# Minibinder interface with a Halobacteriales DUF1795 protein

The target was a DUF1795 domain-containing protein from Halobacteriales.

Target sequence: MSDQWPTVPDGELERGGWRLADRTRERLFELPRVTVDGHTRLYEEPSVGEQFGIDEPLCFFFATRLAFQPELPGGASRLVEPMIRTRARSQFLGDLRERGFLDLQYRTDDDFRTADGHAGQLTTVRGRCRVGDRTLDATGWLAVWQNETFFVAGGGYPNIDTERNYREELLNLLRNVR

Starting binder: FSLKDLFDNDDDDDDGDVLLLFAIFFAKKYKADGGGSEELRAIIDEIYSYMSPKRRRKFRRAARRL

Here is the predicted structure of the unmutated complex.
């Protein structure tokens, strides 16, 4: 029951001031006998937005756990994961654009491993985000992996001059999704 | 944030076809389980019923190779 939602340890969220901003269940696919649901938690960290005097947080992080009914047969992951990764990347770029990110560029795919040892792929996206009259460089991350089912997690932050290391902090959050 | 189109079935590219992919997965399990599962057959038949003629031909060809 509680395992329908992705989780991040509260200590990791609290240390960085990340707050749950939204929790969404979506029916992603539906036939009478086959369904896929996505359960998403969205977290936001407001300090950069507050620095620039805007209401919207510029730092965000989401995690989605997919629920297949019926469960996919063993061995399906090799073929399903690439499809999920390709489509999740496309939708992530679209969601970044809706959040005001501009000039988005795919940069790299790298091997990714969660803190509890599950292997996947991490996509790096670069872009820019508008803040009032200014435009800041920004980075986005998208991770896809499997742990019993598929997970999609990602986030973004502006590249600003700060003592806070958002790159390392966001990567740590991604690695600790379960 | 939304992944609502993650499994959208209106893609034109055949390699990305969600219905075809799911039908093949359940057909593979059906064969691996000995071919007697009425539940798996019903799932496969249902997915097939939503396929275009082009997808149905592709599925039949792939299923013969299982």
């Amino acid at each position: 029951m509680s395992d329908q939602w992705p989780t991040v340890p509260d200590g990791e969220l609290e240390r960085g001031g990340w707050r749950l901003a939204d929790r969404t269940r979506e029916r992603l696919f539906e036939l009478p006998r086959v369904t896929v649901d996505g359960h998403t938690r969205l977290y936001e960290e407001p300090s950069v937005g507050e620095q620039f005097g805007i209401d919207e947080p510029l730092c965000f992080f989401f995690a989605t756990r997919l629920a297949f009914q019926p469960e996919l047969p063993g061995g399906a992951s090799r073929l399903v994961e690439p499809m999920i990764r390709t489509r999740a990347r496309s939708q992530f770029l679209g969601d970044l654009r809706e959040r005001g990110f501009l000039d988005l560029q795919y940069r790299t795919d790298d091997d990714f491993r969660t803190a509890d040892g599950h292997a996947g792929q991490l996509t790096t996206v670069r872009g820019r985000c508008r803040v009032g009259d200014r435009t800041l460089d920004a980075t986005g991350w998208l991770a896809v992996w499997q742990n019993e089912t598929f997970f999609v997690a990602g986030g973004g932050y502006p590249n600003i001059d700060t003592e806070r290391n958002y790159r390392e902090e966001l990567l740590n959050l991604l690695r600790n999704v379960r | 944030f939304s992944l609502k189109d993650l499994f959208d079935n209106d893609d034109d590219d055949d390699d990305g076809d969600v219905l075809l992919l799911f039908a093949i997965f359940f057909a593979k399990k059906y064969k691996a389980d000995g071919g007697g599962s009425e539940e798996l057959r019903a799932i496969i038949d249902e997915i097939y019923s939503y396929m275009s003629p082009k997808r149905r031909r592709k599925f039949r060809r792939a299923a013969r190779r299982l």

All structures and binding outcomes here were computed, with no affinity measurements behind them.

## The N-terminal loop and the two helices

The first variant was L3Y. The binder's loop residue Leu3 had packed against target Thr64, Ala88 and Val152, with a backbone hydrogen bond to Glu26. On this prediction, L3Y would make binding weaker, so the starting design remained the baseline. Tyr3 kept the hydrogen bond but traded target Ala88 for Leu28, while binder Leu6 and Phe7 lost contact with target Ala88 and Leu66, respectively. The larger ring may have unseated its neighbours.

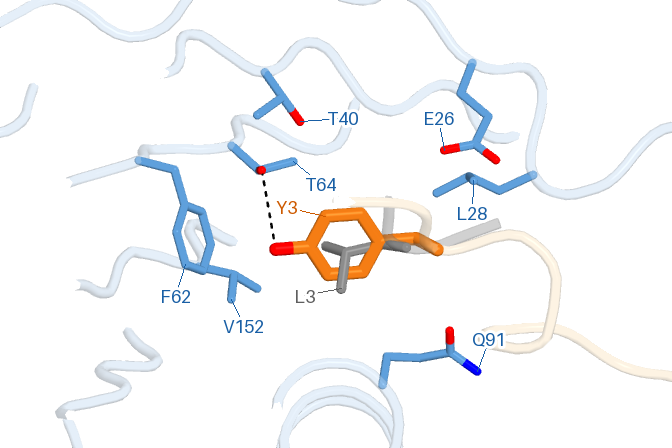
L3Y, with the old side chain in gray, the new one in orange, and target residues including Glu26, Leu28, Thr64 and Val152 in blue. Only one of the repeated predictions is pictured each time, with dashes for its possible hydrogen bonds; some don't hold up in repeat predictions, and the text doesn't count them.

A42P/I43F/I47E altered helix 2, where binder Ala42 and Ile43 had rested on target Arg33, and Ile47 on Val34. Carrying these edits, the binder was expected to attach far less firmly. No reliable bound structure emerged. A helix-breaking proline, extra bulk or a charge beside a hydrophobic residue could each have been responsible.

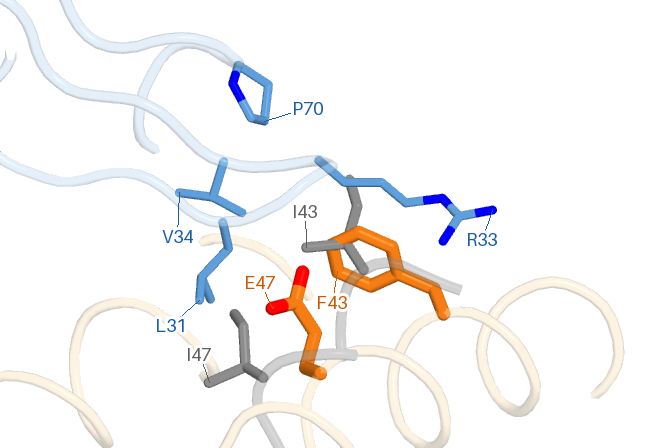
I43F and I47E near target Leu31, Arg33, Val34 and Pro70, with the variant superimposed on the earlier design's pose.

L3F/L6A changed binder Leu3 together with Leu6, which had touched target Leu66, Ile84, Arg87 and Ala88. The predicted affinity worsened sharply, and the binder could not be placed with confidence. Alanine probably left a hydrophobic space unfilled, and phenylalanine may have crowded the site as tyrosine seemed to, but their effects could not be separated.

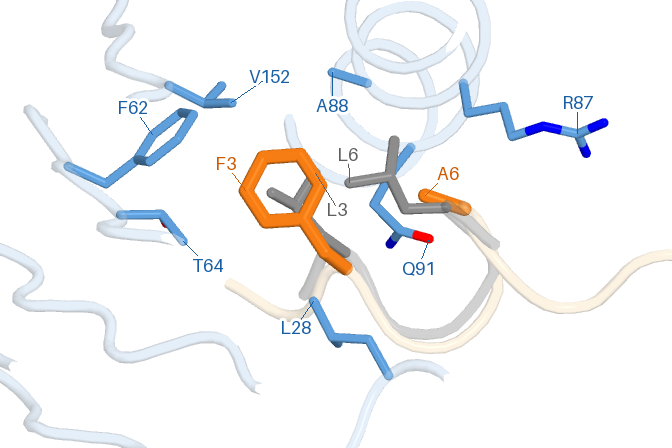
L3F and L6A among target Leu28, Thr64, Arg87, Ala88 and Val152.

F25H replaced a ring on binder helix 1 that had lain against target Pro73, Ala76, Leu79 and Val80. Versus the baseline, this variant was predicted to be about an equally good binder, and it was not retained. His25 touched target Leu72 and Pro73 and hydrogen-bonded to Ser77. Either the new bond offset the lost packing, or that packing had been worth little.

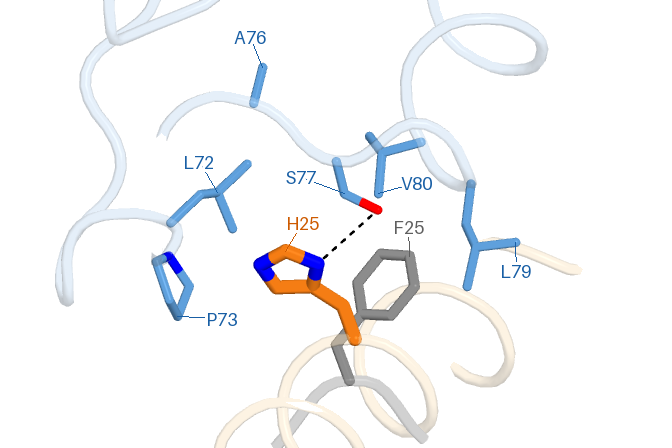
F25H beside target Leu72, Pro73, Ala76, Ser77, Leu79 and Val80.

A42T/I43D/E46G changed three helix 2 residues that had all contacted target Arg33. Binder Glu46 had formed a salt bridge with it, hydrogen-bonded to its backbone and also touched Pro32. With these edits in place, the modelled binder engaged the target far worse than the baseline did. Its position became uncertain. Glycine removed the acidic side chain and may have loosened the helix, though the other edits could also have contributed.

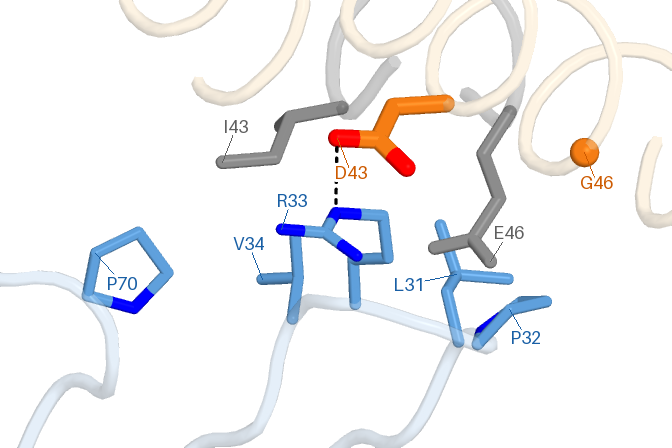
E46G and I43D near target Pro32, Arg33, Val34 and Pro70.

## Around target Arg87

In D8K/V18P, binder Asp8 had made a backbone hydrogen bond to target Arg87, and Val18, at the start of helix 1, had touched Phe29. In silico, the variant's affinity improved, and it became the baseline. Lys8 preserved the backbone bond, while Pro18 packed against target Met83 and Arg87. Proline often suits a helix's first turn, and lysine may have eased repulsion within the aspartate-rich loop, but neither edit was tested alone.

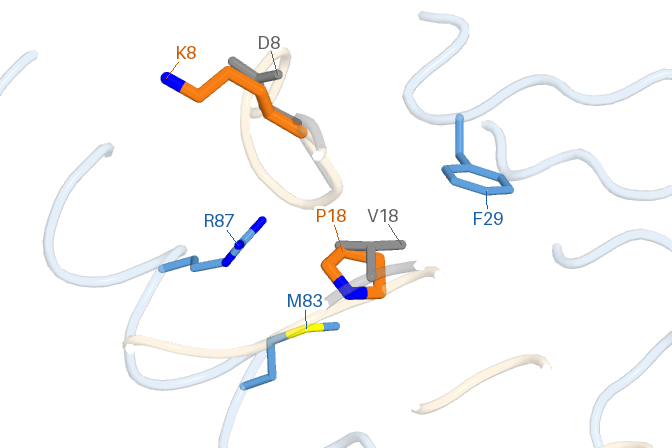
V18P and D8K with target Phe29, Met83 and Arg87.

L6Q/G16W changed two binder loop residues whose backbones had hydrogen-bonded to target Arg87, with Leu6 also supplying hydrophobic packing. On this prediction, the pair would make binding much weaker. No dependable complex was obtained. Glutamine was probably too polar for leucine's site, or the loop may have needed glycine's small size and flexibility.

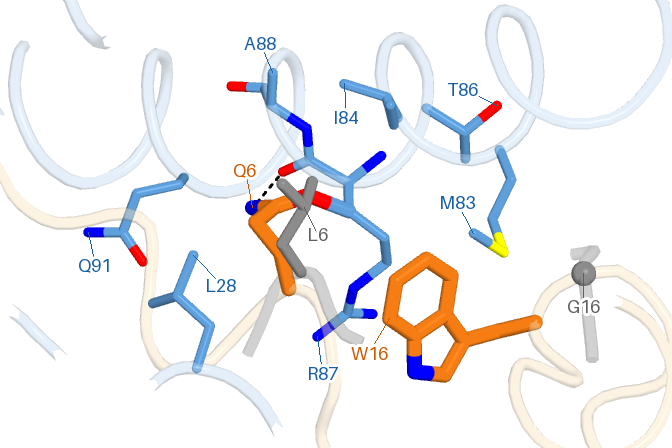
L6Q and G16W near target Met83, Ile84, Arg87 and Ala88.

L6P/G16L/F22L altered the same two positions plus binder Phe22, which had packed against target Phe29, Val36 and Phe68. Carrying all three, the binder was predicted to hold on far less firmly. Again it had no well-defined placement. Proline could have distorted the loop, while the other edits added bulk there and removed an aromatic ring from helix 1. The damage could not be assigned to any one of them.

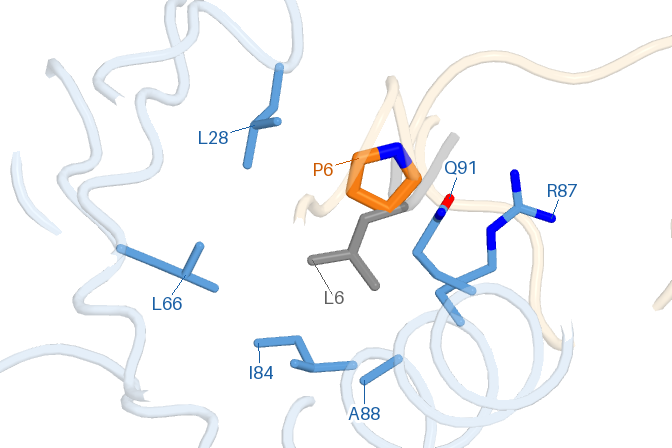
L6P among target Leu66, Ile84, Arg87 and Ala88.

## Helix 1 and the N-terminus

F26D put an acid on helix 1 where binder Phe26 had rested on target Pro70. Computed affinity for the target fell steeply, with no trustworthy bound arrangement. That modest contact hardly explained so large a loss. The ring may also have supported the binder's own fold, and a charge would be costly in nonpolar surroundings.

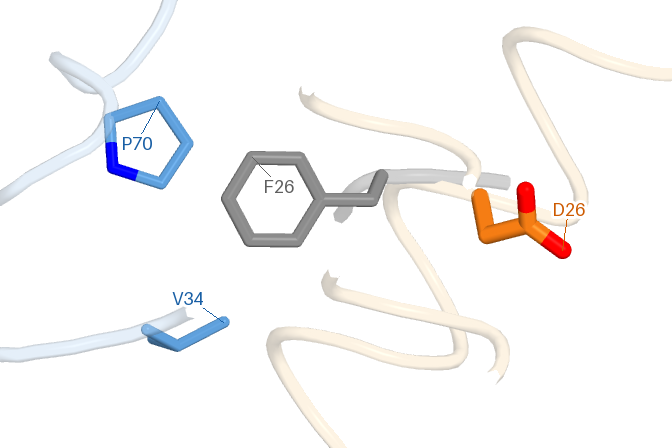
F26D near target Val34 and Pro70, with the variant overlaid on the earlier design's pose.

F1I/D15K/K28R came next. Binder Phe1 had contacted target Leu42, Phe60, Phe62, Phe92, Asp95 and Arg99, Asp15 had formed a salt bridge with Arg87, and Lys28 had only grazed Leu79. Versus the baseline, this variant was predicted to be the stronger binder, and it took over that role. Ile1 made a smaller footprint, on target Phe62 and Asp95. Lys15 touched Thr86 and made a backbone hydrogen bond to Arg87, while Arg28 had no persistent target partner. These contacts did not readily explain the gain, and no single edit could be credited.

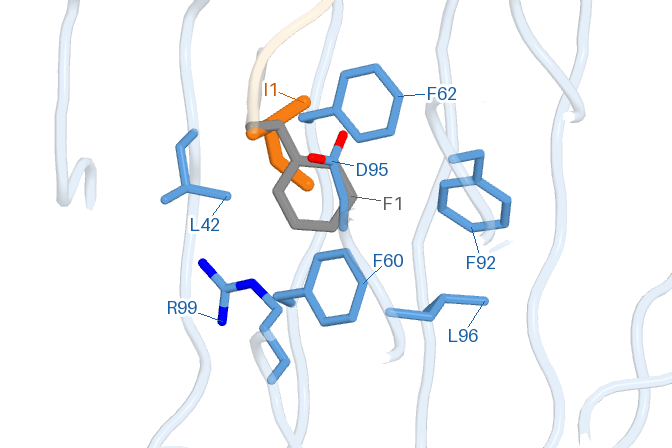
F1I near target Leu42, Phe60, Phe62, Phe92, Asp95 and Arg99.

F25A removed the binder ring lying against target Pro73, Ala76, Leu79 and Val80. With F25A in place, the modelled binder engaged the target better than the baseline did, so the edit was carried forward. Ala25 only brushed the target, but binder Ile24 now reached target Leu79. A small side chain may have let helix 1 settle more comfortably. Together with the neutral histidine result, this suggested that phenylalanine was dispensable here.

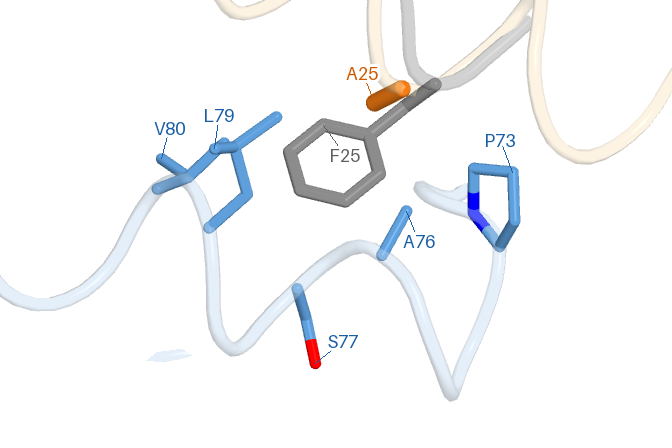
F25A beside target Pro73, Ala76, Leu79 and Val80.

## Helix 2 at target Pro32 and Arg33

E46F replaced binder Glu46, which in this baseline packed against target Pro32 and Arg33 and hydrogen-bonded to the Arg33 backbone. In silico, affinity declined greatly. Phe46 still touched Arg33 but lost both the Pro32 contact and the hydrogen bond. The site probably needed a side chain able to accept that bond.

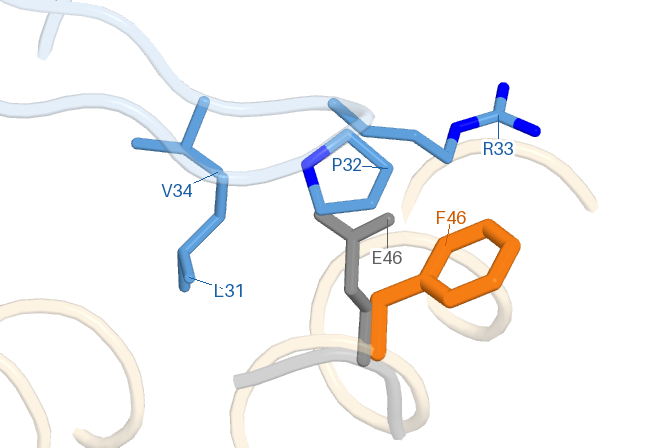
E46F against target Leu31, Pro32, Arg33 and Val34.

E46D shortened the same binder glutamate at target Pro32 and Arg33. On this prediction, it would leave binding about the same, and the baseline kept Glu46. Asp46 preserved the packing and the hydrogen bond, although binder Ile43 lost touch with Arg33. The carboxylate apparently mattered more than side-chain length.

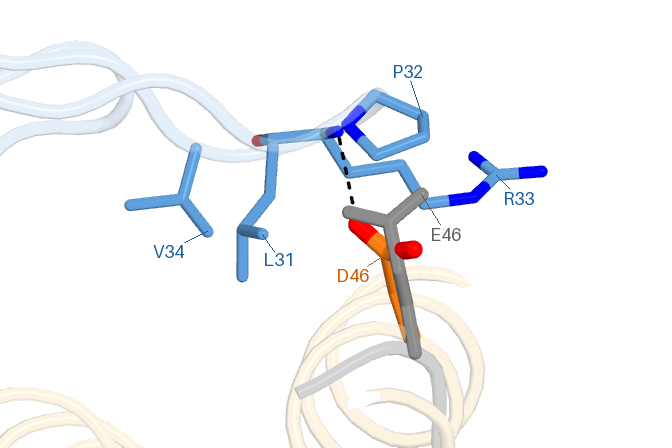
E46D against target Leu31, Pro32, Arg33 and Val34.

## Around target Gln91 and Asp95

D5G removed the side chain of binder Asp5, a loop residue whose backbone had hydrogen-bonded to target Gln91. Carrying D5G, the binder was expected to attach with roughly equal firmness, and the edit was not kept. Gly5 made the same bond, which evidently did not depend on the side chain.

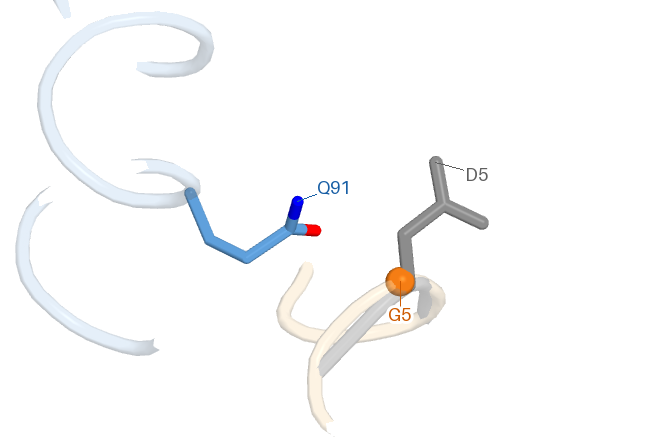
D5G beside target Gln91.

I1F/D5G/L21I combined that edit with changes to binder Ile1, then touching target Phe60, Phe62 and Asp95, and Leu21, which lay on Leu79 and Met83. Predicted affinity was about maintained, leaving the baseline unchanged. Phe1 regained target Leu42, Phe92 and Arg99, Gly5 kept its bond, and Ile21 added Val80, while binder Phe7 lost target Leu66. Broader contact brought no net computed benefit.

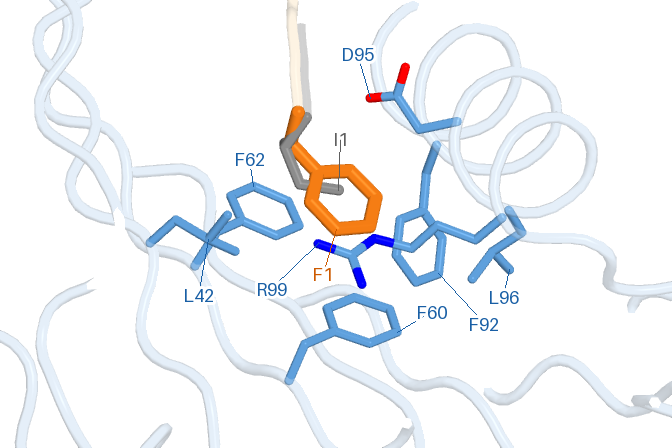
I1F near target Leu42, Phe60, Phe62, Phe92, Asp95 and Arg99.

## The whole interface

The best design carried F1I/D8K/D15K/V18P/F25A/K28R. It was predicted to bind far better than the starting design, with a confidently modelled interface.

Final binder: ISLKDLFKNDDDDDKGDPLLLFAIAFARKYKADGGGSEELRAIIDEIYSYMSPKRRRKFRRAARRL

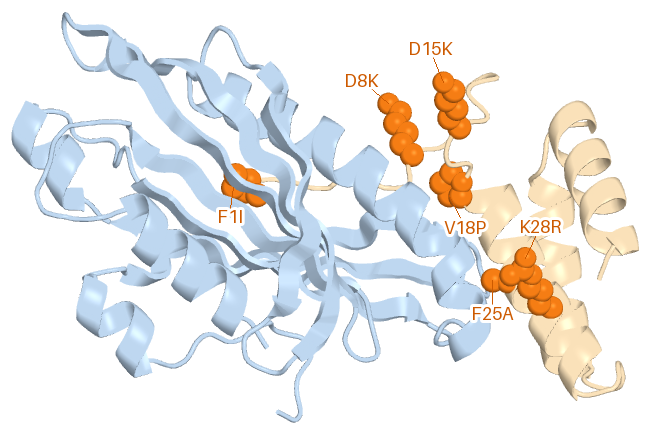
The final complex, with the target pale blue, the binder pale orange, and side chains that differ from the start shown as orange spheres.

The predictions favored a hydrophobic core made of binder Leu3, Leu6, Phe7, Phe22 and Phe26. Leucine suited position 3, against target Thr64 and Val152, and position 6, against Leu66 and Ala88. Phe7 and Phe22 shared the target surface around Phe29, Val36, Phe68 and Met83, though Phe7 was never varied and Phe22 only in combination. Phe26 covered target Pro70, Leu72 and Pro73. Nearby, a small residue was preferred at binder position 25, and Pro18, introduced alongside Lys8, fitted against target Met83 and Arg87.

The favored polar contacts were binder backbone bonds to target Glu26, Arg87, Gln91 and Asp95, and a glutamate or aspartate at binder position 46 to bond with the Arg33 backbone. Binder position 5 tolerated glycine, and position 1 appeared to accept either isoleucine or phenylalanine.

The models argued against aromatic bulk at binder positions 3 and 46 and against an acid at 26. On the less direct evidence of combined edits, they also disfavored replacing Leu6, enlarging Gly16, or putting proline, glycine or charges in place of helix 2's contact residues, apart from the acid at 46.